Mutating a nanobody against a YCII-related domain-containing protein

Target, a YCII-related domain-containing protein: MATEQYFIIVPDLPSAPRLAVRPKHFAKISQESPTSLPRTLFGGAYLSSQPTPEATSTPEKWPFAGSSLVLELPAGSGEGAVKEWLKNDPYSTGGVWDWENARIFKFKAGVSNVKELSTGGAAAVATASGDGETEA

Starting nanobody, numbered sequentially rather than by an antibody scheme: QVQLQESGGGLVQAGGSLRLSCAVSGITGIIDVDYWYRQAPGKQRELVAIIDWGGYTYYADSAKGRFTISRDNTKNTVYLQMDNLKPEDTAVYYCNARASNRRYWGQGTQVTVSS

A model of the two together, with the target as the first chain:
Amino acid sequence: MATEQYFIIVPDLPSAPRLAVRPKHFAKISQESPTSLPRTLFGGAYLSSQPTPEATSTPEKWPFAGSSLVLELPAGSGEGAVKEWLKNDPYSTGGVWDWENARIFKFKAGVSNVKELSTGGAAAVATASGDGETEA
Amino acid sequence: QVQLQESGGGLVQAGGSLRLSCAVSGITGIIDVDYWYRQAPGKQRELVAIIDWGGYTYYADSAKGRFTISRDNTKNTVYLQMDNLKPEDTAVYYCNARASNRRYWGQGTQVTVSS
Repeated sequence: MATEQYFIIVPDLPSAPRLAVRPKHFAKISQESPTSLPRTLFGGAYLSSQPTPEATSTPEKWPFAGSSLVLELPAGSGEGAVKEWLKNDPYSTGGVWDWENARIFKFKAGVSNVKELSTGGAAAVATASGDGETEA
Repeated sequence: QVQLQESGGGLVQAGGSLRLSCAVSGITGIIDVDYWYRQAPGKQRELVAIIDWGGYTYYADSAKGRFTISRDNTKNTVYLQMDNLKPEDTAVYYCNARASNRRYWGQGTQVTVSS
């Protein structure tokens, strides 16, 4: 099946309740199939500044500013489908993402140095649930 | 090396309580999210609860009001307090930690709830 990819920068809304909504966001990710489309190839939170050394142990105080991710969809889906996918995420429904003002770029994947999934012990057999790369 | 070790499972009468523990070792960064999952015989694994490093939580509908996830950062241990247990809670319970771009699974602990 032919696919297309998008690089997305989605800022947080002012006073976004990111920390309170974050578990719902990860619950959605953990329940999605990593092998069906649409799927997230890479993602994470971006920061307005790097945390100070004093803040390393308190990530809840880090200056989160939004999310960045690479999304893969069926060819021909278009940016409208990307916005609908963003709109329906718990971060959007929970008032975190400014999804209407997401910046969406057509994307050609080049290099990834992200380590492969851990297959650790007996748990490897039971890892069918959402164990690929994930984003904030 | 990363290890997650569940404990605290066992046989309990309906209406009873159990506290599961998941001792986490070998992770050298921030754990983004800790999870409890369960899998009953012949069923798909299902999410039970989530806790993040800020202490915020999520519960599946089947767990709300009866189960409590918590974390002791000094012991690097995640807990699942299970109250008012029902026979349908019978399952193998797994802890899982997401750190950076990896997920680590424990081997599971059996919980059996008799009627």

Every structure and binding outcome described here was computed, not measured.

Variant 1. D32P was predicted to weaken binding severely. In the starting design, the first template, Asp32 of CDR1 held the target's Arg22 through a salt bridge and a backbone hydrogen bond. Proline has no charge and constrains the backbone, either of which might explain why the variant found no reliable placement.

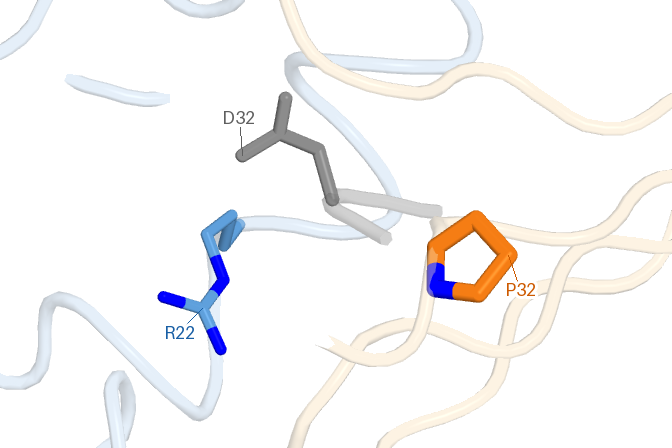
D32P beside the target's Arg22, with the old side chain in gray, the new one in orange and target residues in blue. Each close-up shows one of several predicted models, with close polar atoms joined by dashes; the discussion ignores those that don't recur across predictions.

Variant 2. With Y56L/T57Y, computed binding fell steeply and no convincing complex formed. In CDR2, Tyr56 had covered the target's helical residues Leu19, Ala20 and Pro23, while Thr57 only grazed Pro23. Losing the broad ring was a plausible cause, but the added bulk at 57 could also have interfered.

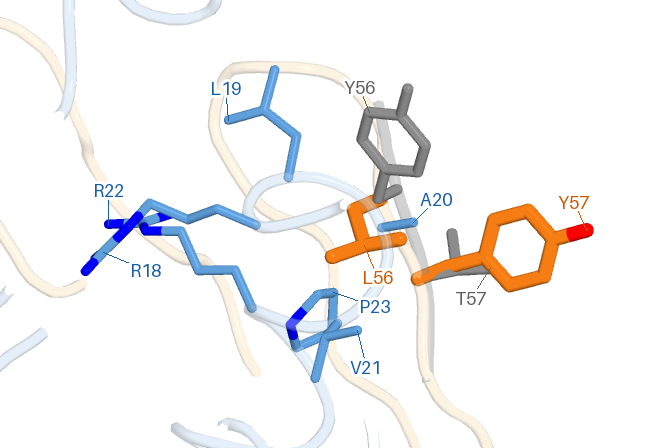
Y56L/T57Y laid onto the template's pose, near target residues Arg18 to Pro23.

Variant 3. G54A improved the modelled interface and became the template. Gly54 in CDR2 had only brushed the target's Glu60, whereas alanine packed against Leu19 and Pro59, its methyl group apparently filling a small nonpolar gap. The nanobody shifted: its Trp53 reached the target's Trp62, its Ile30 left Pro59 and Trp62, and its Asp32 lost the backbone hydrogen bond to Arg22.

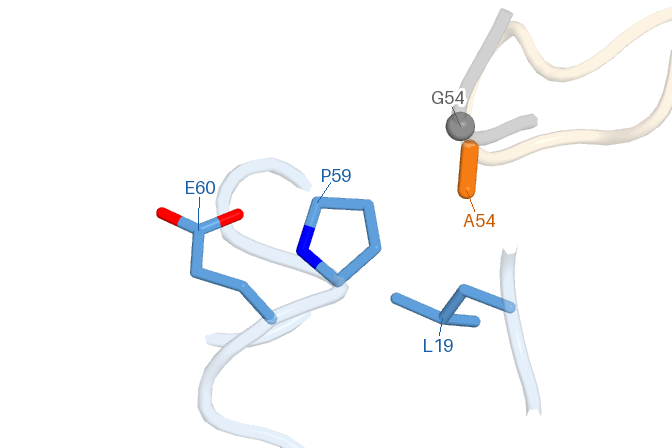
G54A with the target's Leu19, Pro59 and Glu60.

Variant 4. D32N/Y104S was much less likely to bind, by the model, and its position on the target was uncertain. Asparagine kept Asp32's shape but lacked the charge for its salt bridge to the target's Arg22. Tyr104 in CDR3 had no steady target contact, making the lost charge the likelier cause, although neither mutation was tested alone.

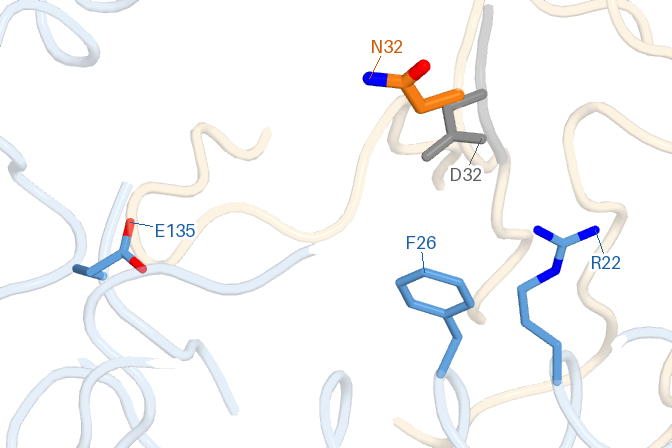
D32N with the target's Arg22, Phe26 and Glu135.

Variant 5. The modelled interface deteriorated sharply with Y35M/A54V. In CDR1, Tyr35 had lightly touched the target's Phe26 and Ser30; methionine brushed only Ser30. Val54 lay against Glu60 instead of Leu19 and Pro59, perhaps too bulky for alanine's niche. The pose moved, bringing the nanobody's Ile30 onto Ser57 but separating its Ile50 from Pro23, Asp52 from Arg22 and Trp53 from Trp62.

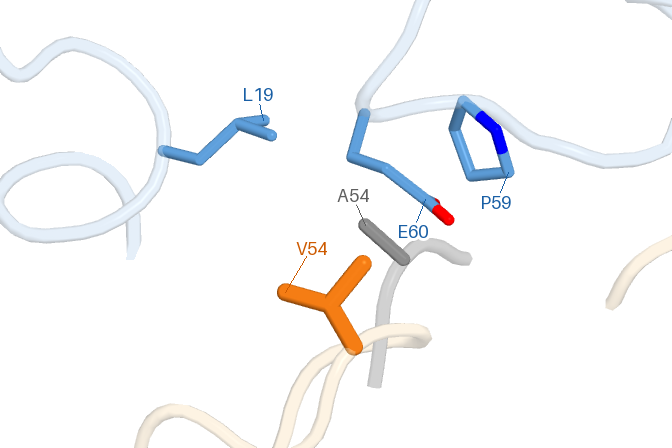
A54V with the target's Leu19, Pro59 and Glu60.

Variant 6. I50S/Y56L was predicted to be highly damaging, leaving no dependable binding geometry. Ile50 in CDR2 had packed on the target's Pro23, Phe26 and Ala27, and Tyr56 on the adjoining stretch of helix. Together the mutations probably stripped away too much nonpolar surface.

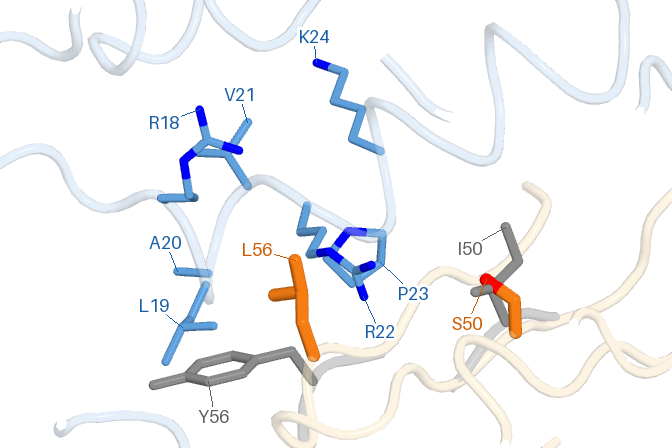
I50S/Y56L superimposed on the template's pose, beside target residues Arg18 to Lys24.

Variant 7. A54K/R103Q sent computed binding far down, and the model could not place the nanobody with confidence. A long, charged lysine replaced the methyl group resting on the target's Leu19 and Pro59. In CDR3, glutamine could not reproduce Arg103's salt bridge to the target's Asp131. Either change could have been responsible.

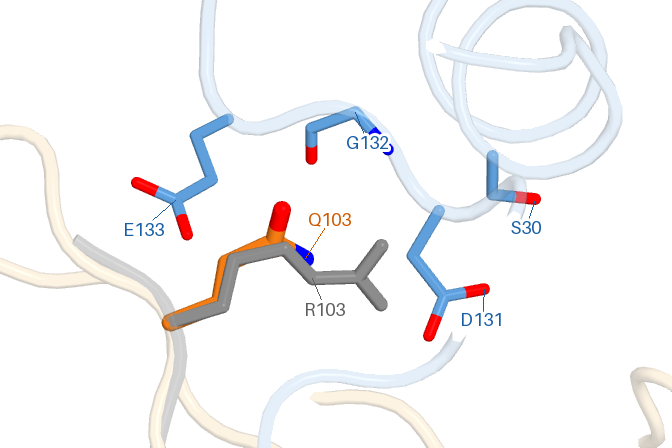
R103Q laid onto the template's pose, with the target's Ser30, Asp131, Gly132 and Glu133.

Variant 8. Y58A/N101K was predicted to weaken binding greatly, with no well-defined complex. Tyr58 in CDR2 had spanned the target's Pro23, Lys24 and Ala27, a reach that alanine lacks. Asn101 in CDR3 had only skimmed Val114, so the missing ring was the stronger suspect, though the new charge could have contributed.

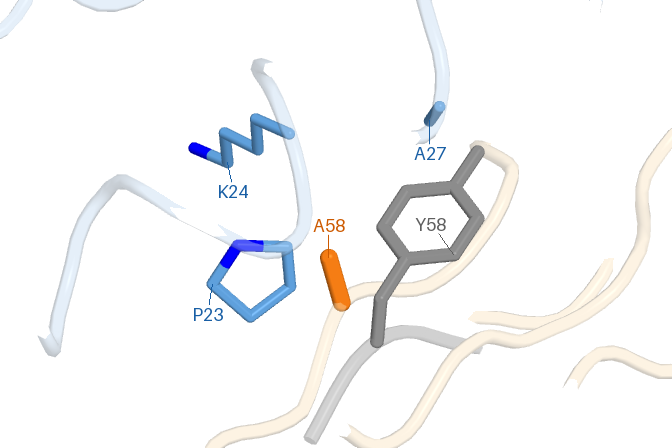
Y58A with the target's Pro23, Lys24 and Ala27.

Variant 9. Y56W made the nanobody far less likely to bind, by the model. Tryptophan covered the same target residues as tyrosine, Leu19, Ala20 and Pro23, but the nanobody's Ile50 lost contact with Pro23. The larger ring may have disturbed neighbouring packing, although the contacts hardly explained so large a drop.

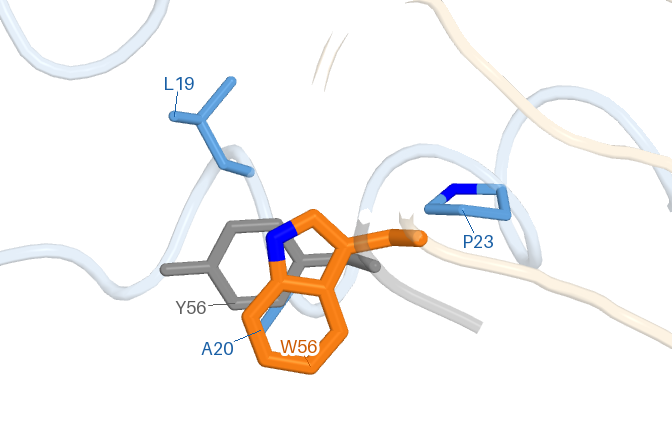
Y56W against the target's Leu19, Ala20 and Pro23.

Variant 10. N101I was predicted to be tolerated, with no clear gain, so the template stayed. The pose shifted, and where asparagine had grazed the target's Val114, isoleucine found no steady partner. Trading a marginal contact for none seemed to cost little.

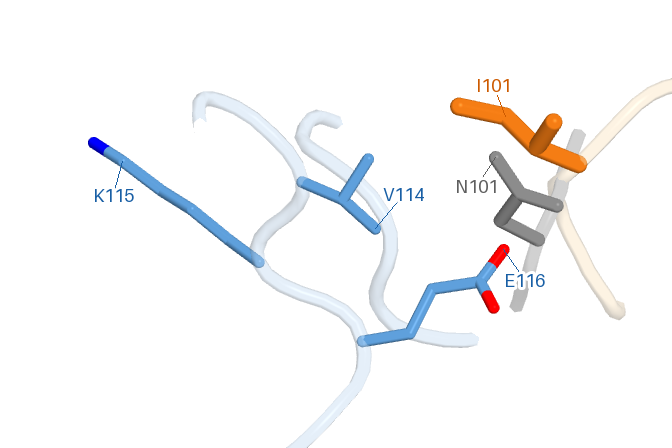
N101I near the target's Val114, Lys115 and Glu116.

Variant 11. Computed binding stayed about level with Y104W, which was not kept. Tyr104 had lacked a steady contact, while tryptophan reached the target's Gly132 and Glu133 in a shifted pose. Those residues lie in a polar, possibly flexible tail, which may offer an aromatic ring little reward.

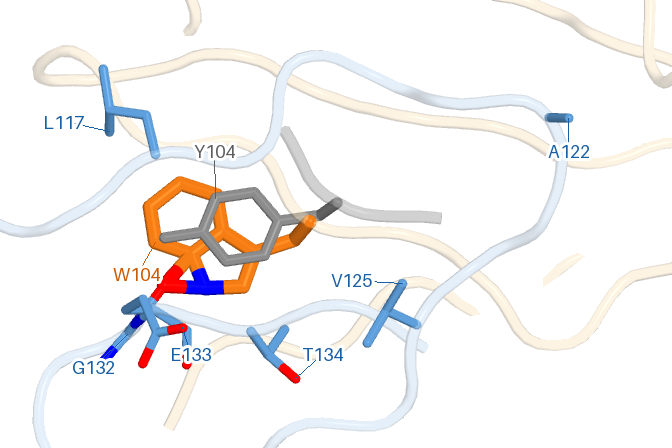
Y104W with target residues including Val125, Gly132 and Glu133.

Variant 12. V33L/N101I was predicted to strengthen binding and joined G54A in the template. In CDR1, Val33 had touched only the target's Phe26; the longer leucine packed on Arg22 as well. Ile101 now rested on Val114. Since N101I alone had been neutral, the gain probably came from Leu33 or from the pairing. As the pose shifted, the nanobody's Asp32 regained its backbone hydrogen bond to Arg22, and its Asp52 swapped a salt bridge with Arg22 for packing on Pro23. The gain came even though Ala54 left Leu19 and the nanobody's Arg98 approached the like-charged Arg22.

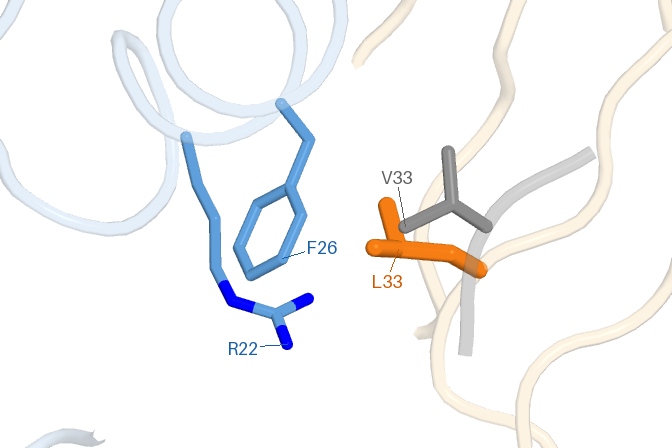
V33L with the target's Arg22 and Phe26.

Variant 13. I101F left the modelled interface about as good as before and was not adopted. Phenylalanine gave up isoleucine's packing on the target's Val114 and only brushed Glu133, suggesting that the Val114 contact was worth little.

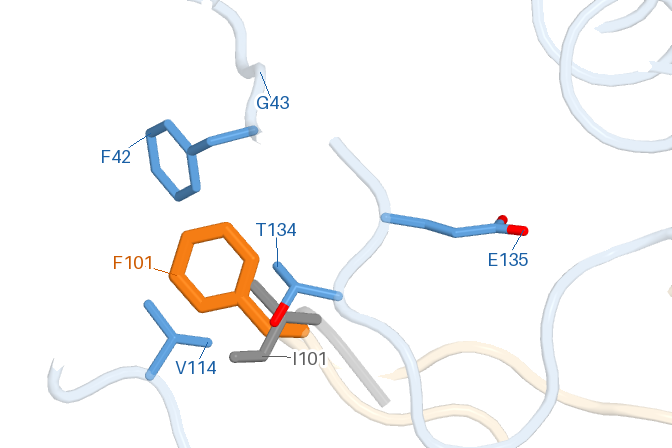
I101F among target residues including Phe42, Val114 and Glu135.

Variant 14. Computed binding went down with D52I/Y56F. In CDR2, Ile52 added the target's Leu19 to aspartate's contact with Pro23, and Phe56 kept all of tyrosine's packing partners. The nanobody's Ile30 gained Pro59, Trp53 hydrogen-bonded to Glu60, and Arg103 met Glu133. However, Asp32 lost its backbone hydrogen bond to Arg22, Trp53 left Trp62, and Ala54 left Pro59. These losses apparently outweighed the gains, but could not be assigned to either mutation.

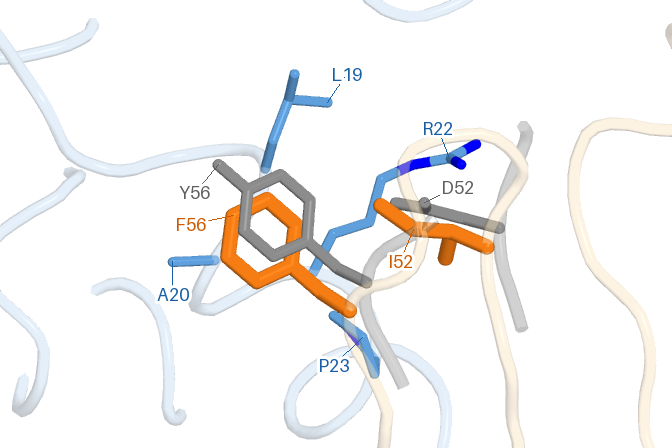
D52I/Y56F with the target's Leu19, Ala20, Arg22 and Pro23.

Variant 15. I50D was predicted to be severely damaging, and no credible pose emerged. Ile50 had sat on the target's Pro23, Phe26 and Ala27. Aspartate probably both removed that hydrophobic packing and put a charge where nothing could compensate for its loss of water.

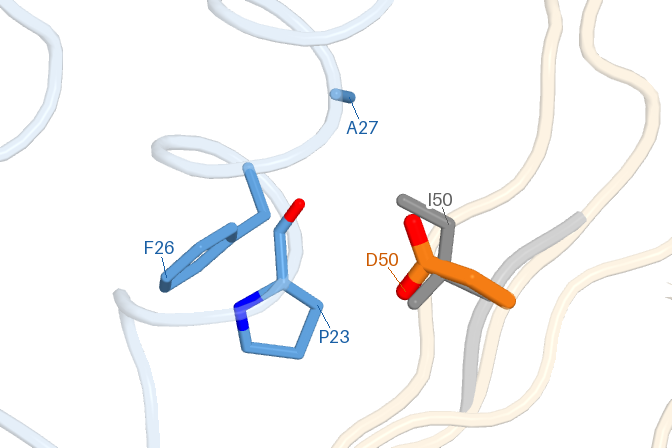
I50D overlaid on the template's pose, against the target's Pro23, Phe26 and Ala27.

Variant 16. With Y56D/R103I, the modelled interface deteriorated drastically and its geometry became uncertain. Arg103 had by now only skimmed the target's Leu117 and Ser118. The likelier cause was therefore the exchange of Tyr56's ring for a small charged group facing the nonpolar Leu19, Ala20 and Pro23.

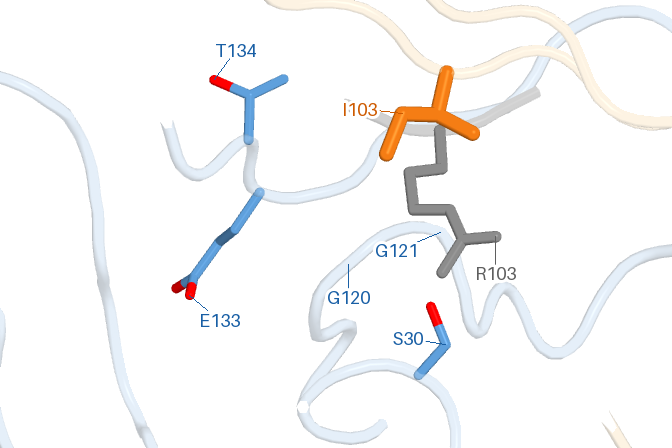
R103I with target residues including Ser30, Gly120 and Glu133.

Variant 17. D52F/T57I was far less likely to bind, by the model, which settled on no trustworthy arrangement. Asp52 had packed on the target's Pro23, and Thr57 had just touched it. A phenyl ring at 52 may have crowded the helix, though the effect of Ile57 could not be separated out.

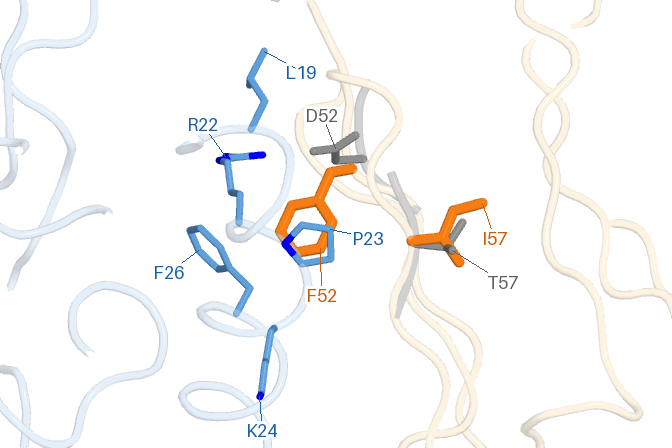
D52F/T57I placed on the template's pose, with the target's Leu19, Arg22, Pro23, Lys24 and Phe26.

The best design overall was variant 12, carrying V33L/G54A/N101I. It was predicted to bind far better than the starting nanobody, with moderate confidence in the modelled interface.

Final sequence: QVQLQESGGGLVQAGGSLRLSCAVSGITGIIDLDYWYRQAPGKQRELVAIIDWAGYTYYADSAKGRFTISRDNTKNTVYLQMDNLKPEDTAVYYCNARASIRRYWGQGTQVTVSS

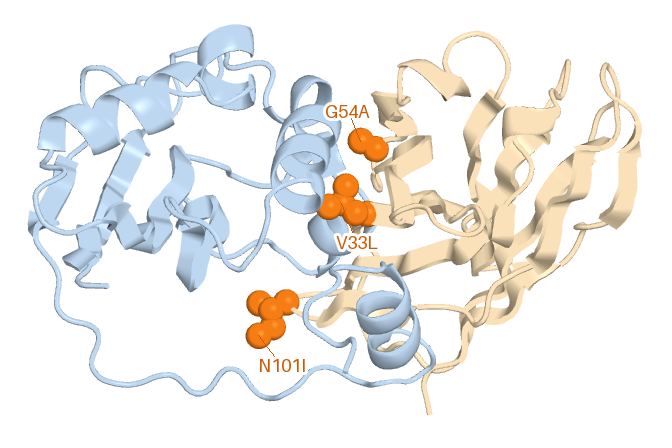
The final complex, with the target in pale blue, the nanobody in pale orange and side chains that differ from the start as orange spheres.

The predictions favored a binder that covered the target's helical face from Leu19 to Ala27 with closely fitted nonpolar side chains. On the nanobody, that meant Ile50 over Pro23, Phe26 and Ala27, flanked by Tyr56 and Tyr58, with Leu33 reaching both Arg22 and Phe26. They also favored a negative charge at position 32 to pair with the target's Arg22, and a small alanine at 54 beside Trp53, where CDR2 met the target's Pro59 and Trp62. The nanobody's framework residues Arg45, Tyr94 and Trp105 contacted the target's Val125 but were never varied, and CDR3 positions 101 and 104 accepted larger hydrophobic side chains without clear benefit on their own.

The predictions argued most directly against proline at 32, aspartate at 50 and tryptophan at 56. Paired mutations suggested also avoiding loss of the charge at 32, loss of either tyrosine ring at 56 or 58, hydrophobic replacements for Asp52 and anything larger than alanine at 54. The modelled gains came with small additions of nonpolar bulk that left the helix-facing core in place.